# Editing a minibinder against a bacterial secondary thiamine-phosphate synthase enzyme

Target, the secondary thiamine-phosphate synthase enzyme: MLFLKEFKVQTNSQHNFIDITGPVSQAVAETGIREGSVLVFIPHTTAAVTLNENADPDVMEDIKGIVQKLVPLEGPYRHREGNTAAHMMTSLIGNSQTIPIQRGRLLLGTWQGIYLAEFDGPRERRVVLQLQGEG

Starting binder: ESEYKVEIEYIDDPIEALLEQNGSEDEGEAWLYVDVEDREGAVAKAEYTLRNLAEKYGLSEEDVEAALERFKELLDEAEDPTLFAKIRVKRR

In silico complex, binder last:
Amino acid sequence: MLFLKEFKVQTNSQHNFIDITGPVSQAVAETGIREGSVLVFIPHTTAAVTLNENADPDVMEDIKGIVQKLVPLEGPYRHREGNTAAHMMTSLIGNSQTIPIQRGRLLLGTWQGIYLAEFDGPRERRVVLQLQGEG
Amino acid sequence: ESEYKVEIEYIDDPIEALLEQNGSEDEGEAWLYVDVEDREGAVAKAEYTLRNLAEKYGLSEEDVEAALERFKELLDEAEDPTLFAKIRVKRR
Repeated sequence: MLFLKEFKVQTNSQHNFIDITGPVSQAVAETGIREGSVLVFIPHTTAAVTLNENADPDVMEDIKGIVQKLVPLEGPYRHREGNTAAHMMTSLIGNSQTIPIQRGRLLLGTWQGIYLAEFDGPRERRVVLQLQGEG
Repeated sequence: ESEYKVEIEYIDDPIEALLEQNGSEDEGEAWLYVDVEDREGAVAKAEYTLRNLAEKYGLSEEDVEAALERFKELLDEAEDPTLFAKIRVKRR
């Protein structure tokens, strides 16, 4: 079985981590896949996806601050739109994640969630899911 | 009486709830995605999340325990193998 699904997320600040575990879990349930995987793909150059702790919201707030320190917002950048930092942050985090499906569920650790990482918001962002496996 | 109260809400439609999350400026908010068949892990995650919010917002032990008990009730009532819930901390 192979499915292609998509949903949209409206982000509301320049740098924003949004927990999208719920919609991804719902998409898995809709397919009836029991054993397989889901590819979570962000088809954007200034937004990314990562797995991290979603039990303490301060973890992602701390990560945001660290990423901001690692990638200066200003520099001798040539990109005329002025958002080179957002492109670099996206490249550092990455645009895709693959998550196993087991017993009809995302195989996530107790503390794991799936985050859309916005680096040039507010914007409407697409999240593309490619799901494959067996019922 | 603490300045803040805590509530736990079962989420039936996570896409609809995501739209609310994107437009919300709530003081404290956390999402729980838990495996109903792993009750021990589910309760541990909820308690950890509540304790962190309690430290940040000054929630009473009584409010935390009440919220955790309501979460356990949601687990007992769950019809799906996955429970999706939201914890909200709001001013009284």

All structures and all effects of edits described here are computed predictions, not measurements.

## Helix 1 and its neighbors

The first candidate, P14A, is computed to be neutral. In the binder's first helix, Pro14 rests against target Gly22, Pro23 and Gln26. Alanine keeps these contacts and adds a backbone hydrogen bond to Gln26, so the proline ring seems dispensable. The starting design remains the baseline, the best design so far, on which each candidate is built.

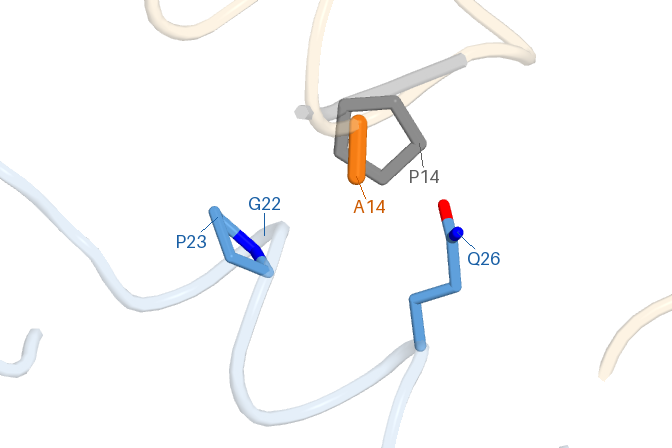
P14A beside target Gly22, Pro23 and Gln26, with the old side chain gray, the new one orange and target residues blue. Each close-up shows one of several predicted models, with close polar atoms joined by dashes; a bond that most other predictions lack is treated as absent in the text.

N22F is less likely to bind, by the model, and is dropped. Binder Asn22, in helix 1, hydrogen-bonds to the backbone of target Gln10 and, through its own backbone, to Asn12. The variant cannot be placed reliably, perhaps because phenylalanine puts a bulky ring where a small polar group had a partner.

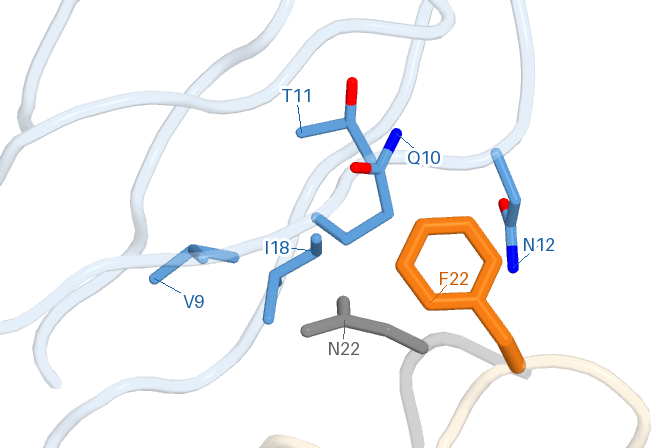
N22F laid onto the earlier design's pose, near target Gln10, Asn12 and Ile18.

Together, L18K, Y48W and F84Q are computed to be unfavorable. In the baseline, Leu18 in helix 1 meets target Pro23, Tyr48 in helix 2 lies against target Ala55, Asp56 and Trp111, and Phe84 in strand 3 covers target Gly22. Losing nonpolar packing may hurt, but no dependable complex emerges and no single edit can be blamed.

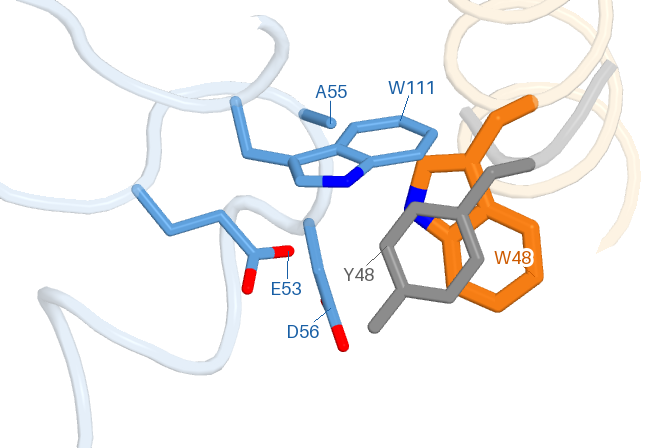
Y48W with target Glu53, Ala55, Asp56 and Trp111.

## Helix 2 and the region around target Arg105

K45S makes the design less likely to bind, by the model. From helix 2, binder Lys45 hydrogen-bonds to target Asn54 and the Thr110 backbone while packing against Ala55, Thr110 and Trp111. Serine is probably too short to span these partners, and the binder's placement becomes uncertain.

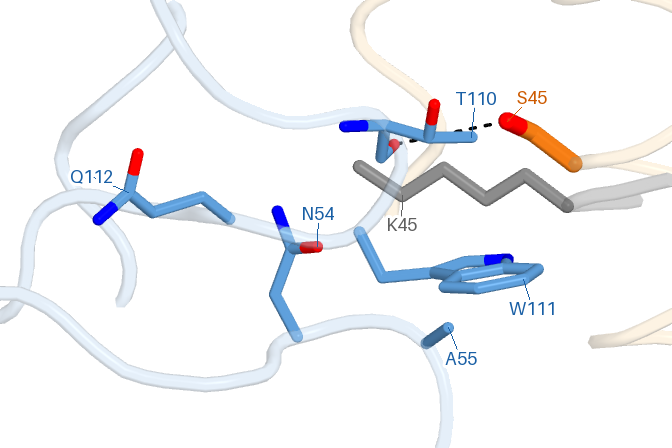
K45S among target Asn54, Ala55, Thr110 and Trp111.

E37D is computed to make little difference and is not kept. Either acid at this binder loop position lies against target Arg105 and forms a salt bridge with it. The long, flexible arginine can apparently reach the shorter partner too.

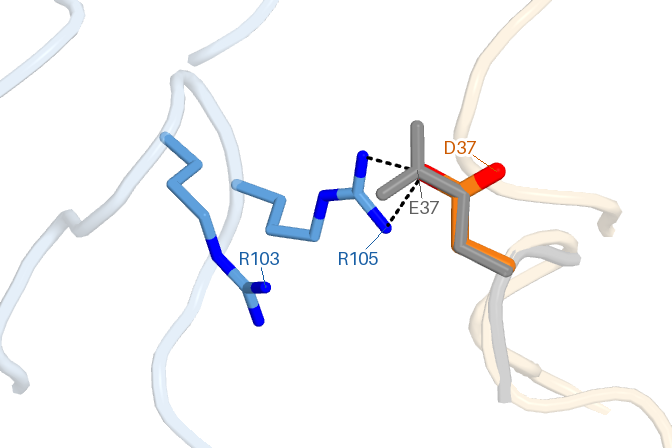
E37D beside target Arg103 and Arg105.

With T82V, the model finds binding about as likely as before. Binder Thr82 in strand 3 only grazes target Ser25 and Arg105, as does the similarly shaped valine. The hydroxyl seems to contribute little, and the baseline stands.

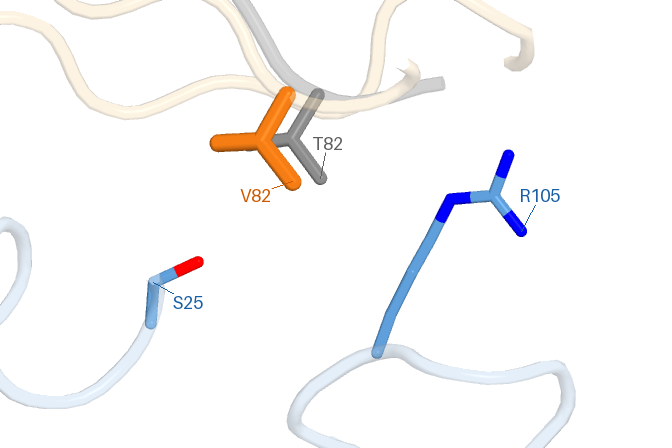
T82V near target Ser25 and Arg105.

K45M is computed to be unfavorable. Methionine is long and flexible like lysine, but lacks the amino group that donates hydrogen bonds to target Asn54 and Thr110. The variant has no trustworthy pose, which suggests that reach alone is not enough here.

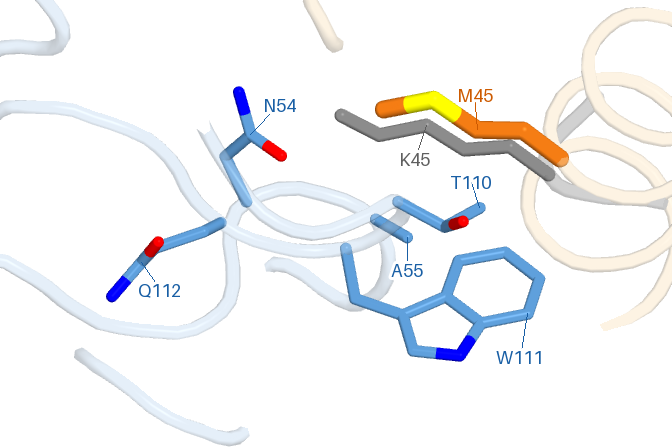
K45M with target Asn54, Ala55, Thr110 and Trp111.

A candidate combining K45W, N52D and T82Q is less likely to bind, by the model. A rigid ring replaces the hydrogen-bonding lysine, binder position 52 gains a negative charge near target Asp56, and peripheral position 82 grows longer. The complex is left unresolved. Losing Lys45 is a plausible cause given the single edits there, though the other changes may contribute.

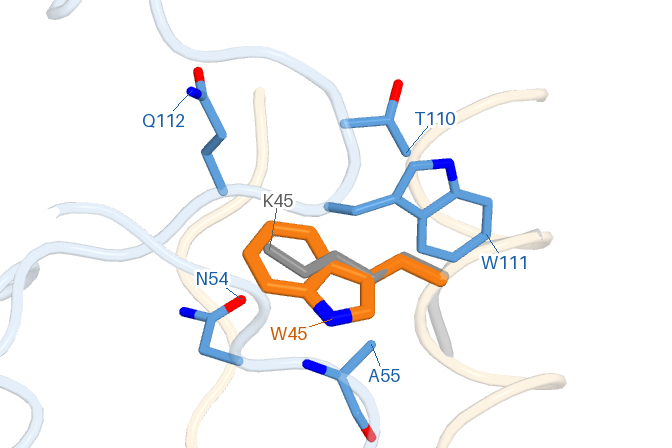
K45W laid onto the earlier design's pose, among target Asn54, Thr110 and Trp111.

## Around the target helix bearing Pro23

I15L is computed to be favorable and enters the baseline. In helix 1, binder Ile15 packs against target Pro23. Leucine keeps that contact, reaches target Phe7 and gains a backbone hydrogen bond to Gln26. Branching farther from the backbone seems to suit this nonpolar patch, even though binder Pro14 loses its packing with target Pro23, and binder Pro81 with target Arg105.

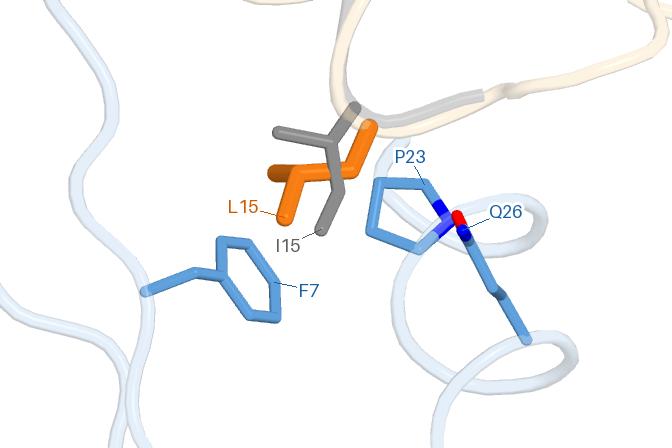
I15L beside target Phe7, Pro23 and Gln26.

By the model, Y33G is less likely to bind than this new baseline. Binder Tyr33 extends from strand 2 onto target Thr21, Ser25 and Leu108. Glycine removes that packing surface and may also loosen the strand, either of which could explain why no clear pose is found.

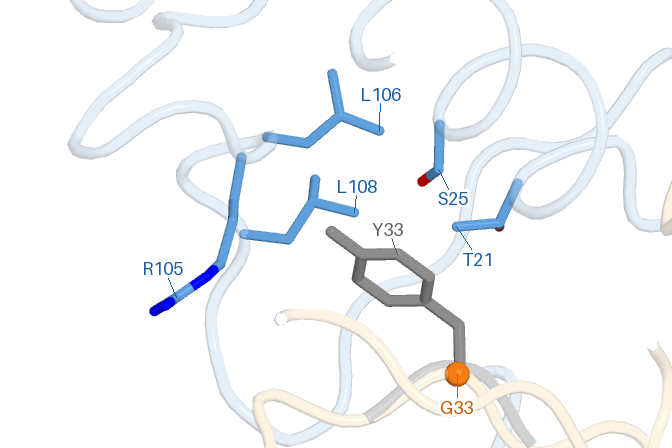
Y33G with target Thr21, Ser25 and Leu108.

## Helix 2 beside target Trp111 and Asp58

A44F is computed to be neutral and is left behind. Binder Ala44 only brushes target Trp111, whereas phenylalanine packs against it. However, binder Lys45 loses its packing with target Ala55 and Trp111, and binder Thr49 its hydrogen bond to the Ala55 backbone. The gain and losses may cancel.

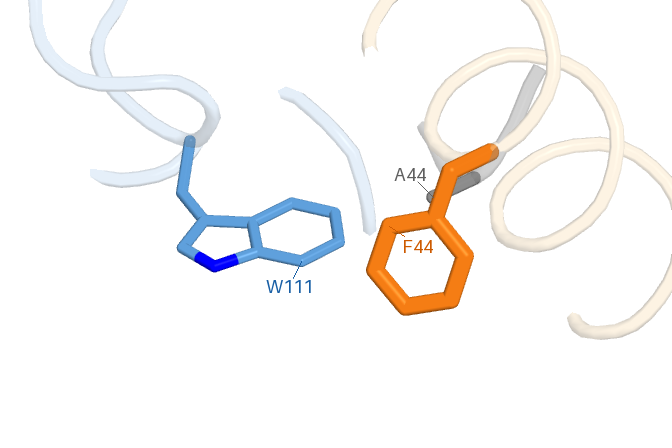
A44F next to target Trp111.

K56R is more likely to bind, by the model, and is carried forward. Both side chains form a salt bridge from helix 2 to target Asp58, but arginine's broad guanidinium group may pair better with the carboxylate. The hydrogen bond to the target's Ala55 backbone also passes from binder Thr49 to Asn52.

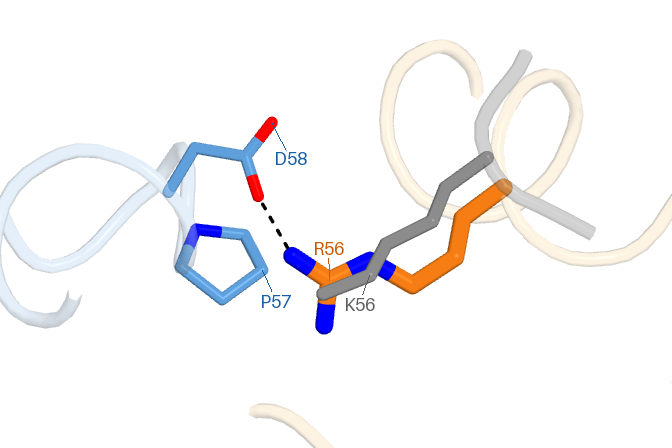
K56R beside target Pro57 and Asp58.

## Along both binder helices

The combination of P14A, A46V and Y48R is computed to be strongly unfavorable. In the baseline, Pro14 meets target Gly22 and Gln26, Ala46 has no consistent partner, and Tyr48 lies against target Ala55 and Trp111. The variant cannot be positioned with confidence. Since P14A alone is neutral in the starting design, suspicion falls on the lost aromatic ring or on valine, a poor helix former.

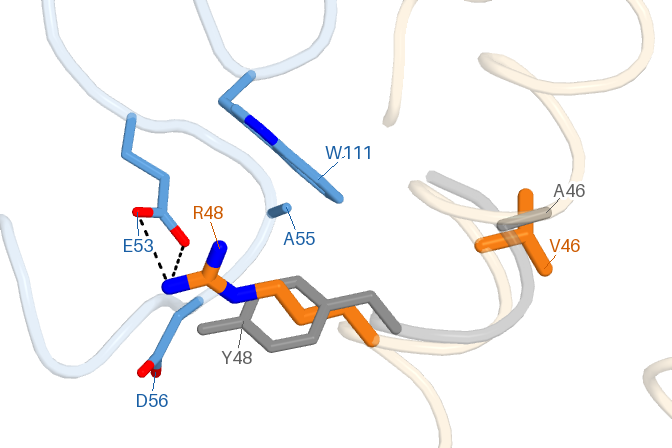
Y48R and A46V with target Ala55, Asp56 and Trp111.

With D13S, P14H and N52Y, the design is far less likely to bind, by the model. Binder Asp13, in the loop before helix 1, hydrogen-bonds to target Gln26, which binder Pro14 also touches. Binder Asn52 bonds to the target's Ala55 backbone and rests on Asp56. Lost hydrogen bonds or added bulk could be responsible, but no reliable structure shows which.

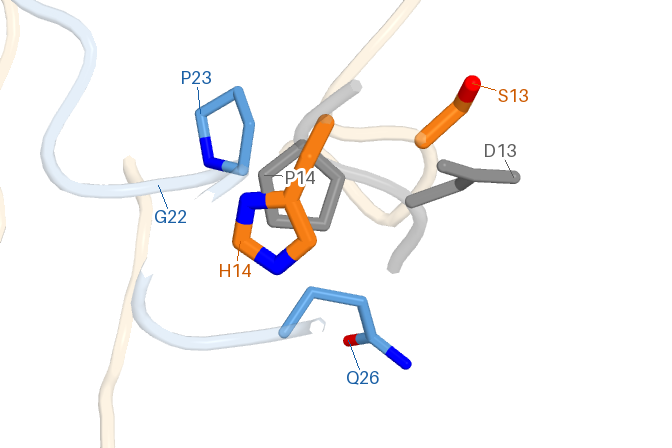
P14H and D13S near target Gly22, Pro23 and Gln26.

G23E is computed to be unfavorable. Binder Gly23 in helix 1 makes no lasting contact, and glutamate only skims target Asn12. Over in helix 2, Thr49 loses its packing on target Ala55 and Asn52 its hydrogen bond there, hinting that the edit shifts how the binder sits.

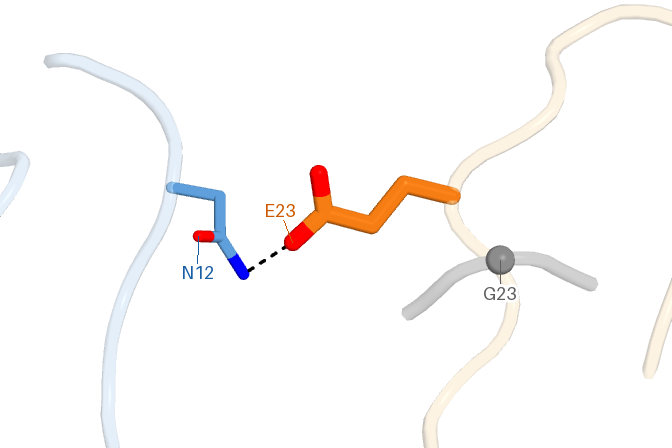
G23E near target Asn12, with the old binder laid onto the new pose.

The model makes L15V less likely to bind, so leucine stays. Valine still touches target Pro23 but gives up the Phe7 packing and the backbone hydrogen bond to Gln26. Binder Asp13 and Asn52 also lose their hydrogen bonds to the target. Like isoleucine, valine branches close to the backbone and appears unable to reach Phe7.

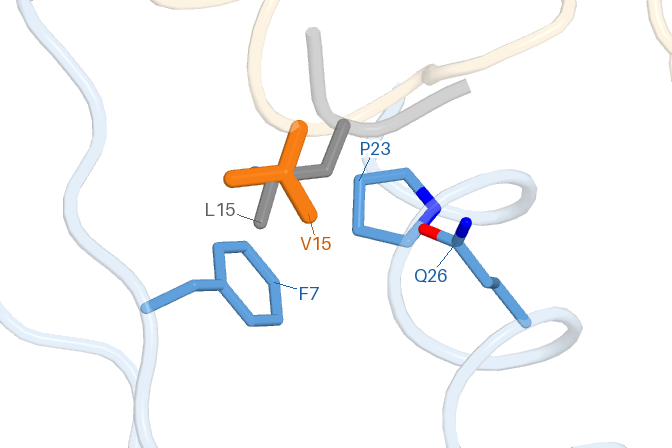
L15V with target Phe7, Pro23 and Gln26.

A44E is computed to be neutral and is not adopted. Glutamate turns the binder's glancing contact with target Trp111 into packing, as phenylalanine does. Extra contact from this helix 2 position seems to offer little, whether the side chain is aromatic or charged.

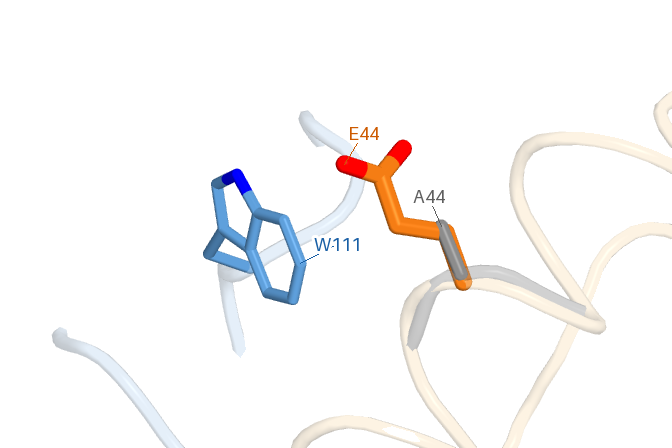
A44E next to target Trp111.

## Helix 1 and strand 2

The candidate carrying L18A, A30V and W31N is far more likely to bind, by the model, and becomes the baseline. In helix 1, binder Leu18 packs against target Ile18 and Pro23, which alanine only grazes. In strand 2, binder Trp31 rests on target Asp19, whereas asparagine just brushes Asp19 and Asn54. Binder Val30 reaches target Pro57, where alanine has no steady contact.

Elsewhere, binder Asn22 gains hydrogen bonds to target Asn12 and Asn16 and packing on Ile18. Binder Asp13 and Leu15 lose their hydrogen bonds to target Gln26, and binder Glu37 its salt bridge to target Arg105. Trimming bulky side chains may let the binder settle into a better fit, but the benefit cannot be assigned to any one edit.

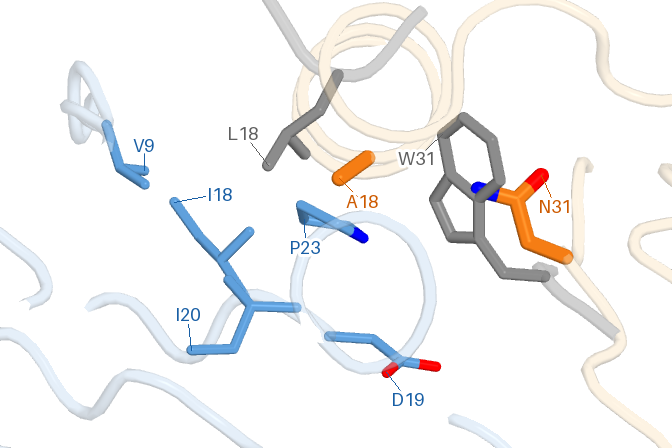
L18A and W31N with target Ile18, Asp19 and Pro23.

L19R is computed to be unfavorable. Binder Leu19 in helix 1 lightly touches target Val9 and Gln10, while arginine hydrogen-bonds to the target's Lys8 backbone. Binder Ala18 gains packing on target Pro23, but binder Pro81 and Phe84 lose theirs on target Gly104 and Gln26, respectively. An exposed hydrogen bond may not repay those losses.

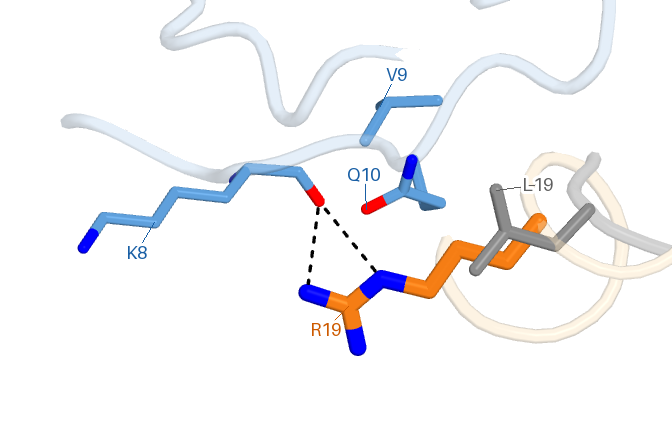
L19R beside target Lys8, Val9 and Gln10.

## The whole interface

The best design carries I15L, L18A, A30V, W31N and K56R. It is far more likely to bind than the starting design, by the model, and its interface is predicted with confidence.

Final binder: ESEYKVEIEYIDDPLEAALEQNGSEDEGEVNLYVDVEDREGAVAKAEYTLRNLAERYGLSEEDVEAALERFKELLDEAEDPTLFAKIRVKRR

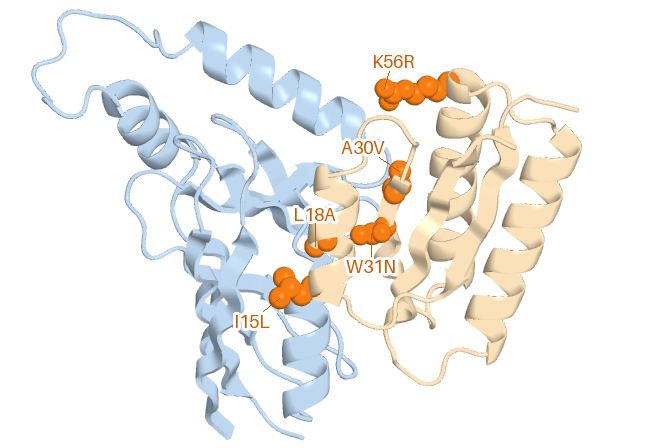
The final complex, with the target pale blue, the binder pale orange and side chains that differ from the start as orange spheres.

In binder helix 2, the predictions favor Lys45, which combines reach with hydrogen bonds to target Asn54 and Thr110, and Arg56 opposite target Asp58. Binder Tyr48 lies against target Ala55, Asp56 and Trp111, though it is never edited alone, and binder Thr49 bonds to the Ala55 backbone.

In helix 1, they favor leucine at position 15 to span target Phe7 and Pro23, and a polar Asn22 beside target Asn12 and Asn16. In strand 2, they favor keeping the Tyr33 ring against target Thr21 and Gly22. The binder's smaller Ala18 and Asn31 are favored as a set with Val30. Binder Asp35 and Glu37 supply negative charge to the target's Arg103 and Arg105 patch, while binder Pro14, Pro81 and Phe84 complete the packing.

The predictions weigh against replacing binder Lys45, removing the ring at position 33, shortening Leu15, placing phenylalanine at 22, or introducing arginine at 19 or glutamate at 23. Enlarging position 44 brings no computed gain, so a new contact is best judged alongside what happens across the rest of the interface.